The target is dihydroneopterin aldolase from Neomegalonema.

Target sequence: MTEVQNEYTRILIRDLQISASIGVYHHEKLAFQPILVNIELTLGPDLQARPAVFVPAKMRKQDREYADVVCYASVCEQVERLARDRHTELVETLVEAIAELCLSDGRVEAVRVRVEKTAAVPRARAVGAEILRRRKRV

Starting nanobody, numbered sequentially along the chain: EVQLVESGGGQVETGGSLRLSCQASGSTSSILAMAWFRQRPGKEREFVATIIRIIDSTTYGSSVKGRFTISRDNAKSTVYLQMNSLKPEDTAVYYCYAILRDGESWGQGTQVTVSS

Predicted starting complex, target first:
């Protein structure tokens, strides 16, 4: 085996419910609708040398214990801002934007993102898109 | 490839201010975030500030929070670091850094010296 160790840390966000500005139809541009967001972050090696984007909003007494932590609350907050602060027409576009947001943290090696509209098709429980994106290394 | 060029370093007295710039060129559409790091004498390189391309979100190291501000000018592909209330311990080489979709890029660094 010529690879580095196979140990991974994954951060999971399951069924994050957001009232989002999304959709191609006129009525969707006038009102928020519910979506579910599922995110899986795979952390790469060398966390110390990478820019950290998802950090706690407030430090605890022992700041060094949180220096290398990917803060899932920060991920949720920034995903909510992305989904609400402007209108996205296609679910695929929002999925890609969330993936790029997650990869903006240099500690994130891969991200799986799923976005589902839960109220868009009455006879379907949910409709949406999912992407797996890996950081490409030289 | 993405090339990063820092400017704005120099010497300033304690309590003073400096503004650093980092101009990005090349495949700048691949930039996901830009950051500043610094290396103080005898210390390892440490995180200073980050700004994300896709959303207005910034993060700061604890030693500079409240005193330094990172910002960007997308039209010029430039990121700034406004450094206020400078202290002698802020003396360091400041490096611009970019996280890319497919890698990373470092600037060559600019010296900041804060005199007593």
């Amino acid at each position: 085996m010529t690879e580095v160790q196979n140990e991974y840390t994954r951060i999971l966000i399951r069924d994050l419910q957001i009232s989002a500005s999304i959709g191609v139809y006129h009525h969707e541009k006038l009102a928020f609708q519910p979506i579910l967001v599922n995110i899986e972050l795979t952390l790469g090696p060398d966390l110390q040398a990478r820019p950290a984007v998802f950090v706690p909003a407030k430090m605890r007494k022992q700041d060094r214990e949180y220096a290398d932590v990917v803060c899932y609350a920060s991920v949720c907050e920034q995903v909510e801002r992305l989904a609400r602060d402007r209108h996205t027409e296609l679910v695929e576009t929002l999925v890609e934007a969330i993936a790029e947001l997650c990869l903006s943290d240099g500690r994130v090696e891969a991200v799986r993102v799923r976005v589902e509209k839960t109220a868009a098709v009455p006879r379907a429980r949910a409709v949406g898109a999912e992407i797996l994106r890996r950081r490409k290394r030289v | 490839e993405v090339q990063l060029v820092e400017s704005g370093g120099g010497q300033v007295e304690t309590g003073g201010s400096l503004r650093l710039s980092c101009q990005a060129s090349g495949s700048t559409s691949s930039i996901l975030a830009m950051a500043w790091f610094r290396q103080r004498p005898g210390k390892e390189r440490e995180f200073v500030a980050t700004i994300i391309r896709i959303i207005d979100s910034t993060t700061y190291g604890s030693s500079v929070k409240g005193r330094f501000t990172i910002s960007r000018d997308n039209a010029k592909s430039t990121v700034y670091l406004q450094m206020n209330s400078l202290k002698p311990e802020d003396t360091a080489v400041y490096y611009c850094y970019a996280i890319l979709r497919d890698g990373e890029s470092w600037g060559q660094g600019t010296q900041v010296t804060v005199s007593s």

All structures and outcomes here come from model predictions rather than experiments.

## Glycine at 100

What does p.Leu100Gly do in the binder's CDR3 loop? Predicted affinity is far lower. Leu100 hydrogen-bonds to the target's Arg135 through its backbone, and the variant has no reliable docked structure. Glycine keeps those backbone atoms, so its flexibility may be the problem. The starting design remains the template for further mutations.

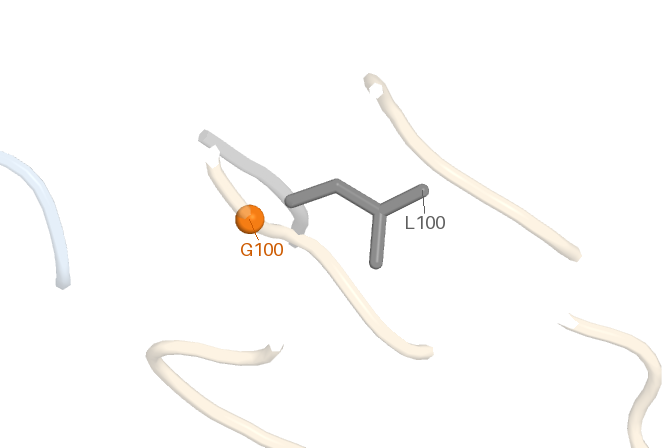
The p.Leu100Gly variant is overlaid on the earlier pose with no target residue near enough to draw; close-ups show old side chains in gray, new ones in orange and target residues in blue. Each close-up shows one of several predicted models, with close polar atoms joined by dashes; the text follows the consensus of the predictions, so the two can differ.

## Positions 59 and 103

How do p.Thr59Met in CDR2 and p.Gly103Lys in CDR3 fare together? They sharply lower predicted affinity, and the model cannot place the binder with confidence. Thr59 hydrogen-bonds to the target's Val53 backbone and rests against its Val55, while Gly103 only grazes the target's Lys136. Methionine removes a hydroxyl and lysine adds positive charge near another lysine, so either could be responsible.

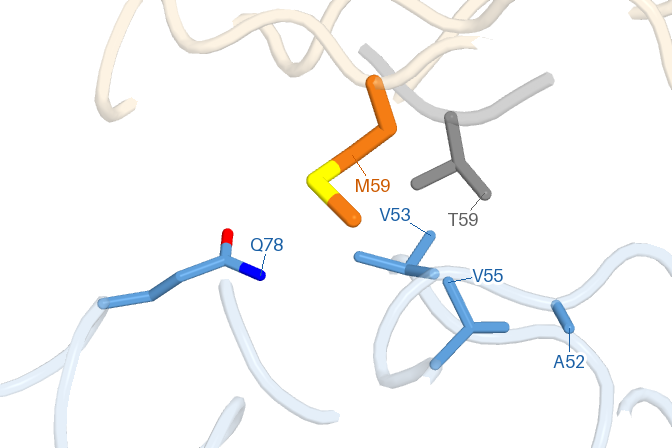
The p.Thr59Met site is shown with target residues Ala52, Val53, Val55 and Gln78.

## Glutamine at 101

What follows from p.Arg101Gln in CDR3? Predicted affinity is lower. The binder's Arg101 forms a salt bridge with the target's Glu100 and a backbone hydrogen bond with its Lys136, despite lying near the target's positive Arg133. Neutral glutamine cannot make a salt bridge, so losing the charge may matter, although the variant's pose is too uncertain to tell.

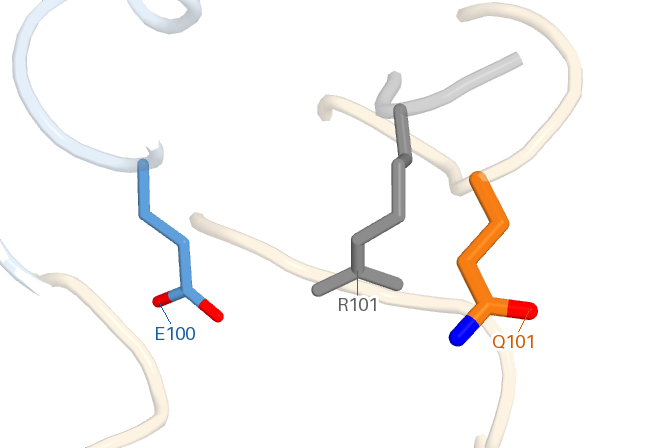
The p.Arg101Gln site is shown with the target's Glu100.

## Positions 53 and 99

What about p.Arg53Lys in CDR2 with p.Ile99Arg in CDR3? The pair has much lower predicted affinity and no dependable pose. The binder's Arg53 also forms a salt bridge with the target's Glu100, and Ile99 lies against the target's Ser104, Gly106 and Arg135. Lysine keeps the charge with a shorter reach, while arginine at 99 could repel Arg135. The two effects cannot be separated.

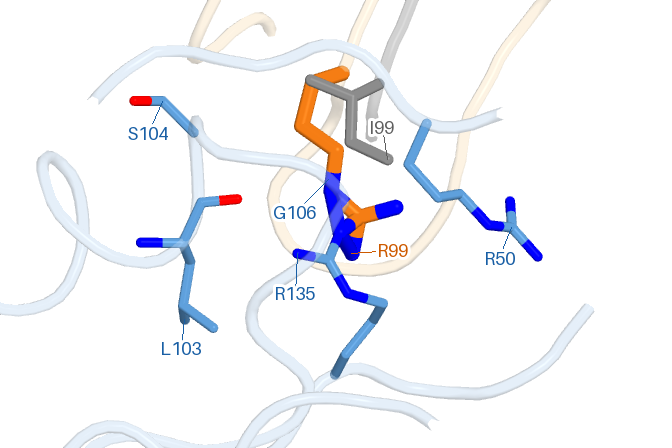
The p.Ile99Arg site is shown with target residues Arg50, Leu103, Ser104, Gly106 and Arg135.

## Valine at 52

Does p.Ile52Val make a difference in CDR2? Yes, predicted affinity is higher. Isoleucine touches the target's Val53, Leu101 and Ser104, and valine, one carbon smaller, lets go of Leu101. A lost contact does not explain a gain, though the smaller branched side chain may fit more comfortably. This variant becomes the template.

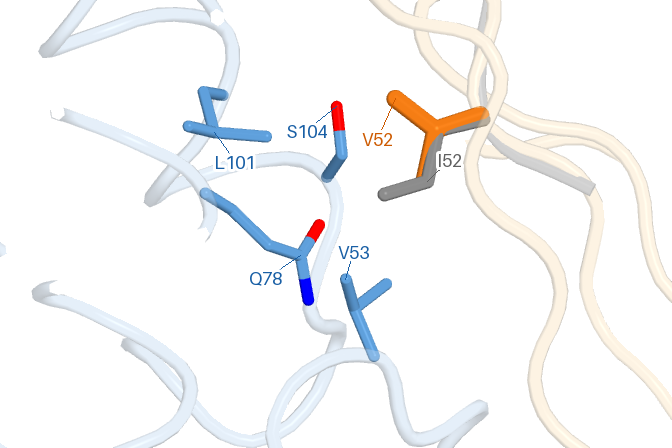
The p.Ile52Val site is shown with target residues Val53, Gln78, Leu101 and Ser104.

## Serine at 33

What happens with p.Ala33Ser in CDR1? Predicted affinity rises. Alanine simply sits against the target's Ser104, whereas serine keeps that contact and adds a hydrogen bond to the Ser104 backbone. The likely benefit is a new polar interaction for very little extra bulk. Ser33 joins Val52 in the template.

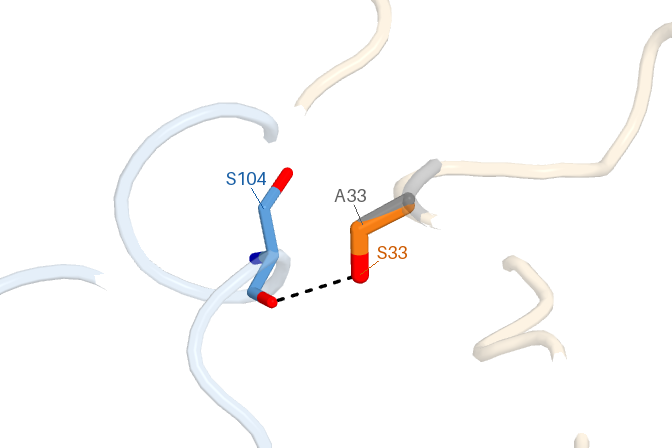
The p.Ala33Ser site is shown with the target's Ser104.

## Glutamate at 99

How does the binder respond to p.Ile99Glu? Its predicted affinity falls steeply. In the current template, Ile99 packs against the target's Pro51. Glutamate gives that up for a salt bridge with the target's Arg135, and the binder's Thr59 loses contact with the target's Ala52. The ion pair apparently cannot repay the lost nonpolar packing and the cost of stripping water from a charge.

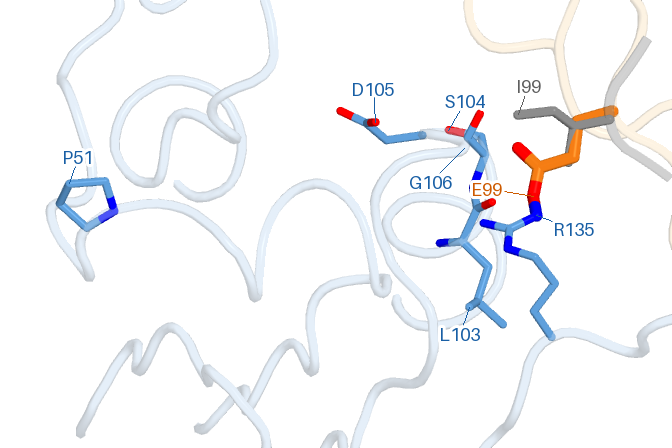
The p.Ile99Glu site is shown with target residues including Pro51, Ser104 and Arg135.

## Positions 101 and 102

What do p.Arg101Asn and p.Asp102Trp do together in CDR3? Predicted affinity ends up far lower. Asparagine loses arginine's salt bridge to the target's Glu100 and finds no stable partner, while tryptophan leans on the target's Lys136, which aspartate only brushed. The binder also shifts, breaking CDR2 contacts with the target's Gln78, Arg81 and Leu82. Lost charge, added bulk or both could be the cause.

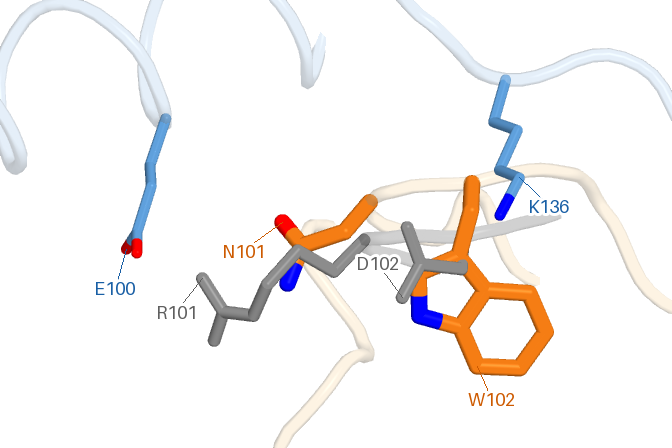
The p.Arg101Asn and p.Asp102Trp sites are shown with the target's Glu100 and Lys136.

## Positions 32 and 99

What comes of pairing p.Leu32Tyr in CDR1 with p.Ile99Leu in CDR3? Predicted affinity is higher. Tyr32 retains leucine's contacts with the target's Glu100, Leu103 and Ser104, including the backbone hydrogen bond to Ser104. Leu99 keeps the target's Pro51 and also reaches its Ser104 and Arg135.

Elsewhere, the binder's Phe47 and Ile54 gain contacts with the target's Ala52 and Glu100, respectively, and its Leu100 regains the backbone bond to Arg135. The binder's Arg101 loses its salt bridge. Broader packing may explain the gain, but neither mutation can be credited alone. Both enter the template.

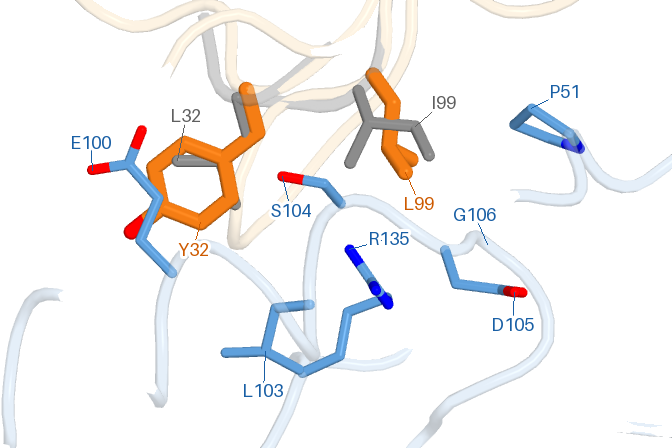
The p.Ile99Leu and p.Leu32Tyr sites are shown with target residues including Pro51, Glu100, Leu103, Ser104 and Arg135.

## Phenylalanine at 54

What is the effect of p.Ile54Phe in CDR2? It brings a large drop in predicted affinity. Ile54 nestles against Ala97, Glu100 and Leu101 on a target helix. Phenylalanine keeps only Glu100 and gains a backbone hydrogen bond to the target's Arg86. The binder moves, and its Tyr32, Thr50 and Thr59 lose interactions with the target's Ser104 or Ala52. The ring is probably too bulky for this spot.

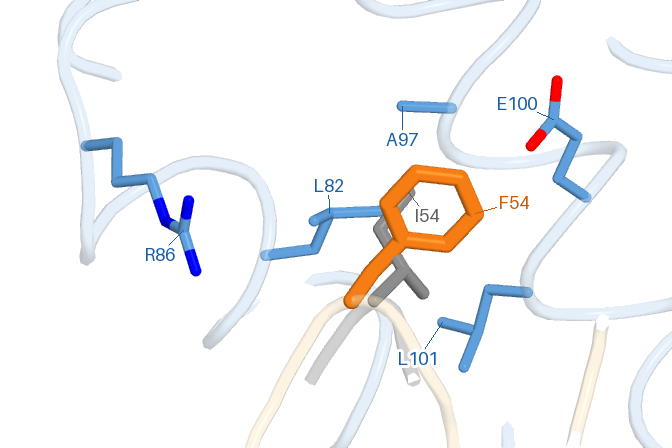
The p.Ile54Phe site is shown with target residues Leu82, Arg86, Ala97, Glu100 and Leu101.

## Lysine at 101

Does p.Arg101Lys change anything? Predicted affinity stays about the same. Lysine remains near the target's Arg133, as arginine does, but lacks the template's backbone hydrogen bond to the target's Arg135. That bond seems dispensable here, with another long, positive side chain in place. The template keeps Arg101.

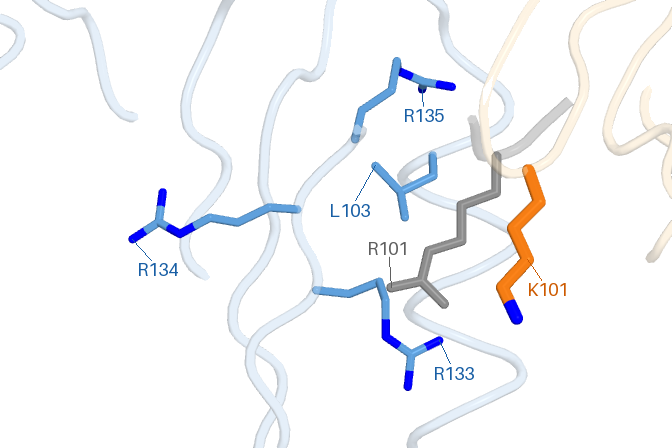
The p.Arg101Lys site is shown with target residues Leu103, Arg133, Arg134 and Arg135.

## Aspartate at 104

How about p.Glu104Asp in CDR3? Predicted affinity is essentially unchanged. The binder's Glu104 forms a salt bridge with the target's Arg50 in the starting design but hardly reaches it in this template. The shorter aspartate makes no lasting contact, so there was probably little to lose. Glu104 stays.

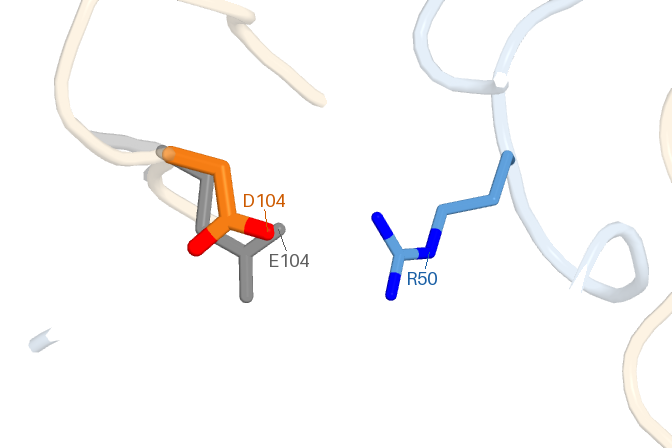
The p.Glu104Asp site is shown with the target's Arg50.

## Histidine at 99

Where does p.Leu99His lead? To much lower predicted affinity. Histidine keeps leucine's contacts with the target's Pro51, Ser104 and Arg135, adds Gly106 and hydrogen-bonds to the target's Leu103 backbone. However, the binder's Ser33 loses its packing on Ser104, and its Leu100 and Asp102 lose hydrogen bonds to the target's Arg135 and Lys136. The polar ring seems to gain its contacts at the expense of nearby residues.

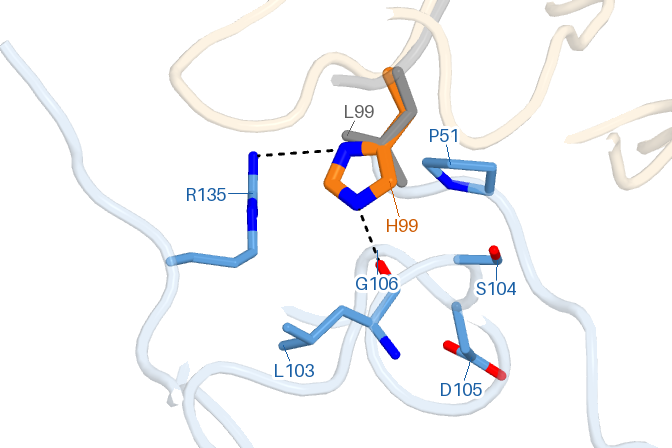
The p.Leu99His site is shown with target residues including Pro51, Leu103, Ser104, Gly106 and Arg135.

## Isoleucine at 101

What does p.Arg101Ile do? Predicted affinity is far below the template's, and no trustworthy pose emerges. Isoleucine removes the positive charge near the target's Arg133, which might seem helpful. It also puts a branched, nonpolar side chain where the backbone bonds to the target's Arg135, and may suit this loop poorly.

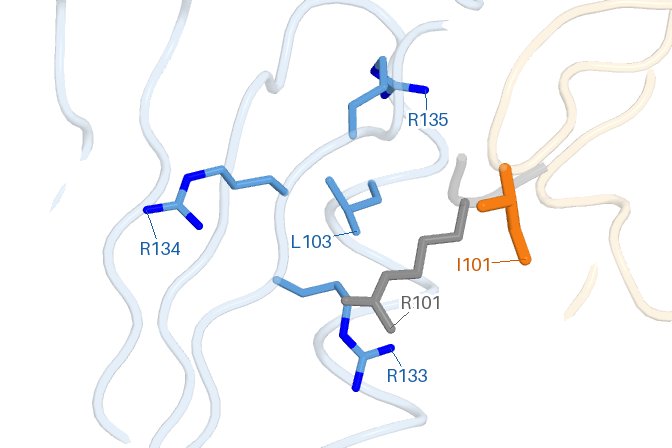
The p.Arg101Ile site is shown with target residues Leu103, Arg133, Arg134 and Arg135.

## Tyrosine at 101

And p.Arg101Tyr? This too greatly lowers predicted affinity and leaves the docking uncertain. An aromatic ring can stack against an arginine such as the target's Arg133, but no such benefit appears. Every uncharged replacement at 101 has done worse while lysine holds level, suggesting a need for a long, positive side chain. The template's contacts do not explain why.

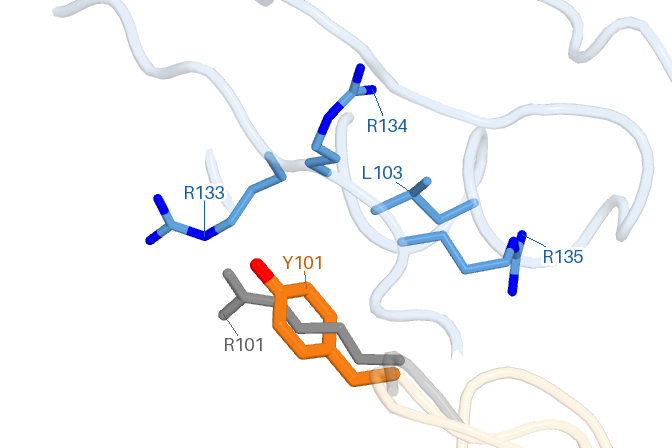
The p.Arg101Tyr site is shown with target residues Leu103, Arg133, Arg134 and Arg135.

## Leucine at 103

What happens with p.Gly103Leu in CDR3? Predicted affinity hardly moves. Glycine just skims the target's Val138, and leucine makes no persistent contact, suggesting that this position lies at the edge of the interface. The binder's Lys65 loses a hydrogen bond to the target's Ala57 backbone at no evident cost. The template keeps Gly103.

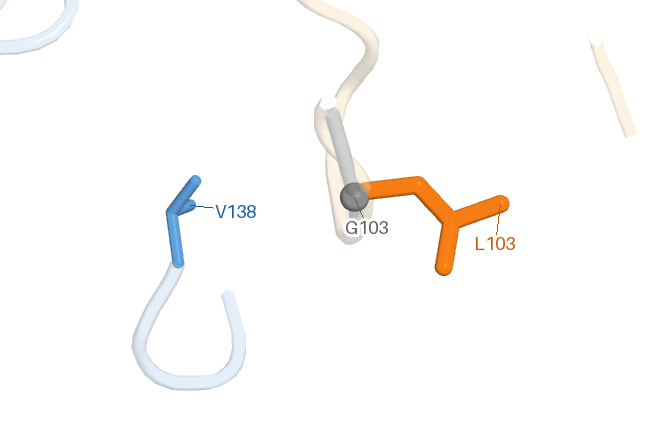
The p.Gly103Leu site is shown with the target's Val138.

## What the target wants

The best design carries p.Leu32Tyr, p.Ala33Ser, p.Ile52Val and p.Ile99Leu. Its predicted affinity is far higher than that of the starting nanobody, and its interface is modelled with confidence.

Final sequence: EVQLVESGGGQVETGGSLRLSCQASGSTSSIYSMAWFRQRPGKEREFVATIVRIIDSTTYGSSVKGRFTISRDNAKSTVYLQMNSLKPEDTAVYYCYALLRDGESWGQGTQVTVSS

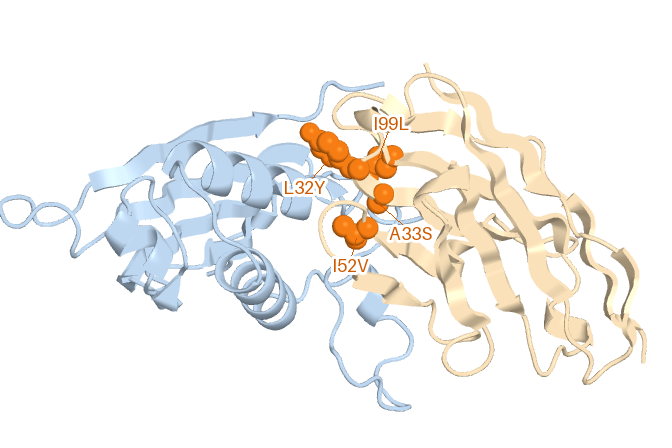
The whole final complex is shown with the target in pale blue, the binder in pale orange and side chains that differ from the start as orange spheres.

The predictions favor a close fit around the target's Ser104 and its helix. On the binder, that means a small hydrogen-bonding serine at 33, a compact valine at 52 and isoleucine rather than phenylalanine at 54. Tyr32 and Leu99 are favored as a pair, with the nonpolar leucine spanning the target's Pro51, Ser104 and Arg135.

The binder's Phe37, Phe47, Thr50 and Tyr97 also surround the target's Pro51, though none was varied. Its Arg53 salt bridge to the target's Glu100 and its Thr59 hydrogen bonds to the target's backbone look worth keeping, but each residue was changed only alongside another.

In CDR3, the predictions favor leucine over glycine at 100 and arginine or lysine at 101, while 103 and 104 tolerate leucine and aspartate, respectively. They argue against charged or polar residues at 99, uncharged ones at 101, and any new contact that comes at the price of the surrounding interface.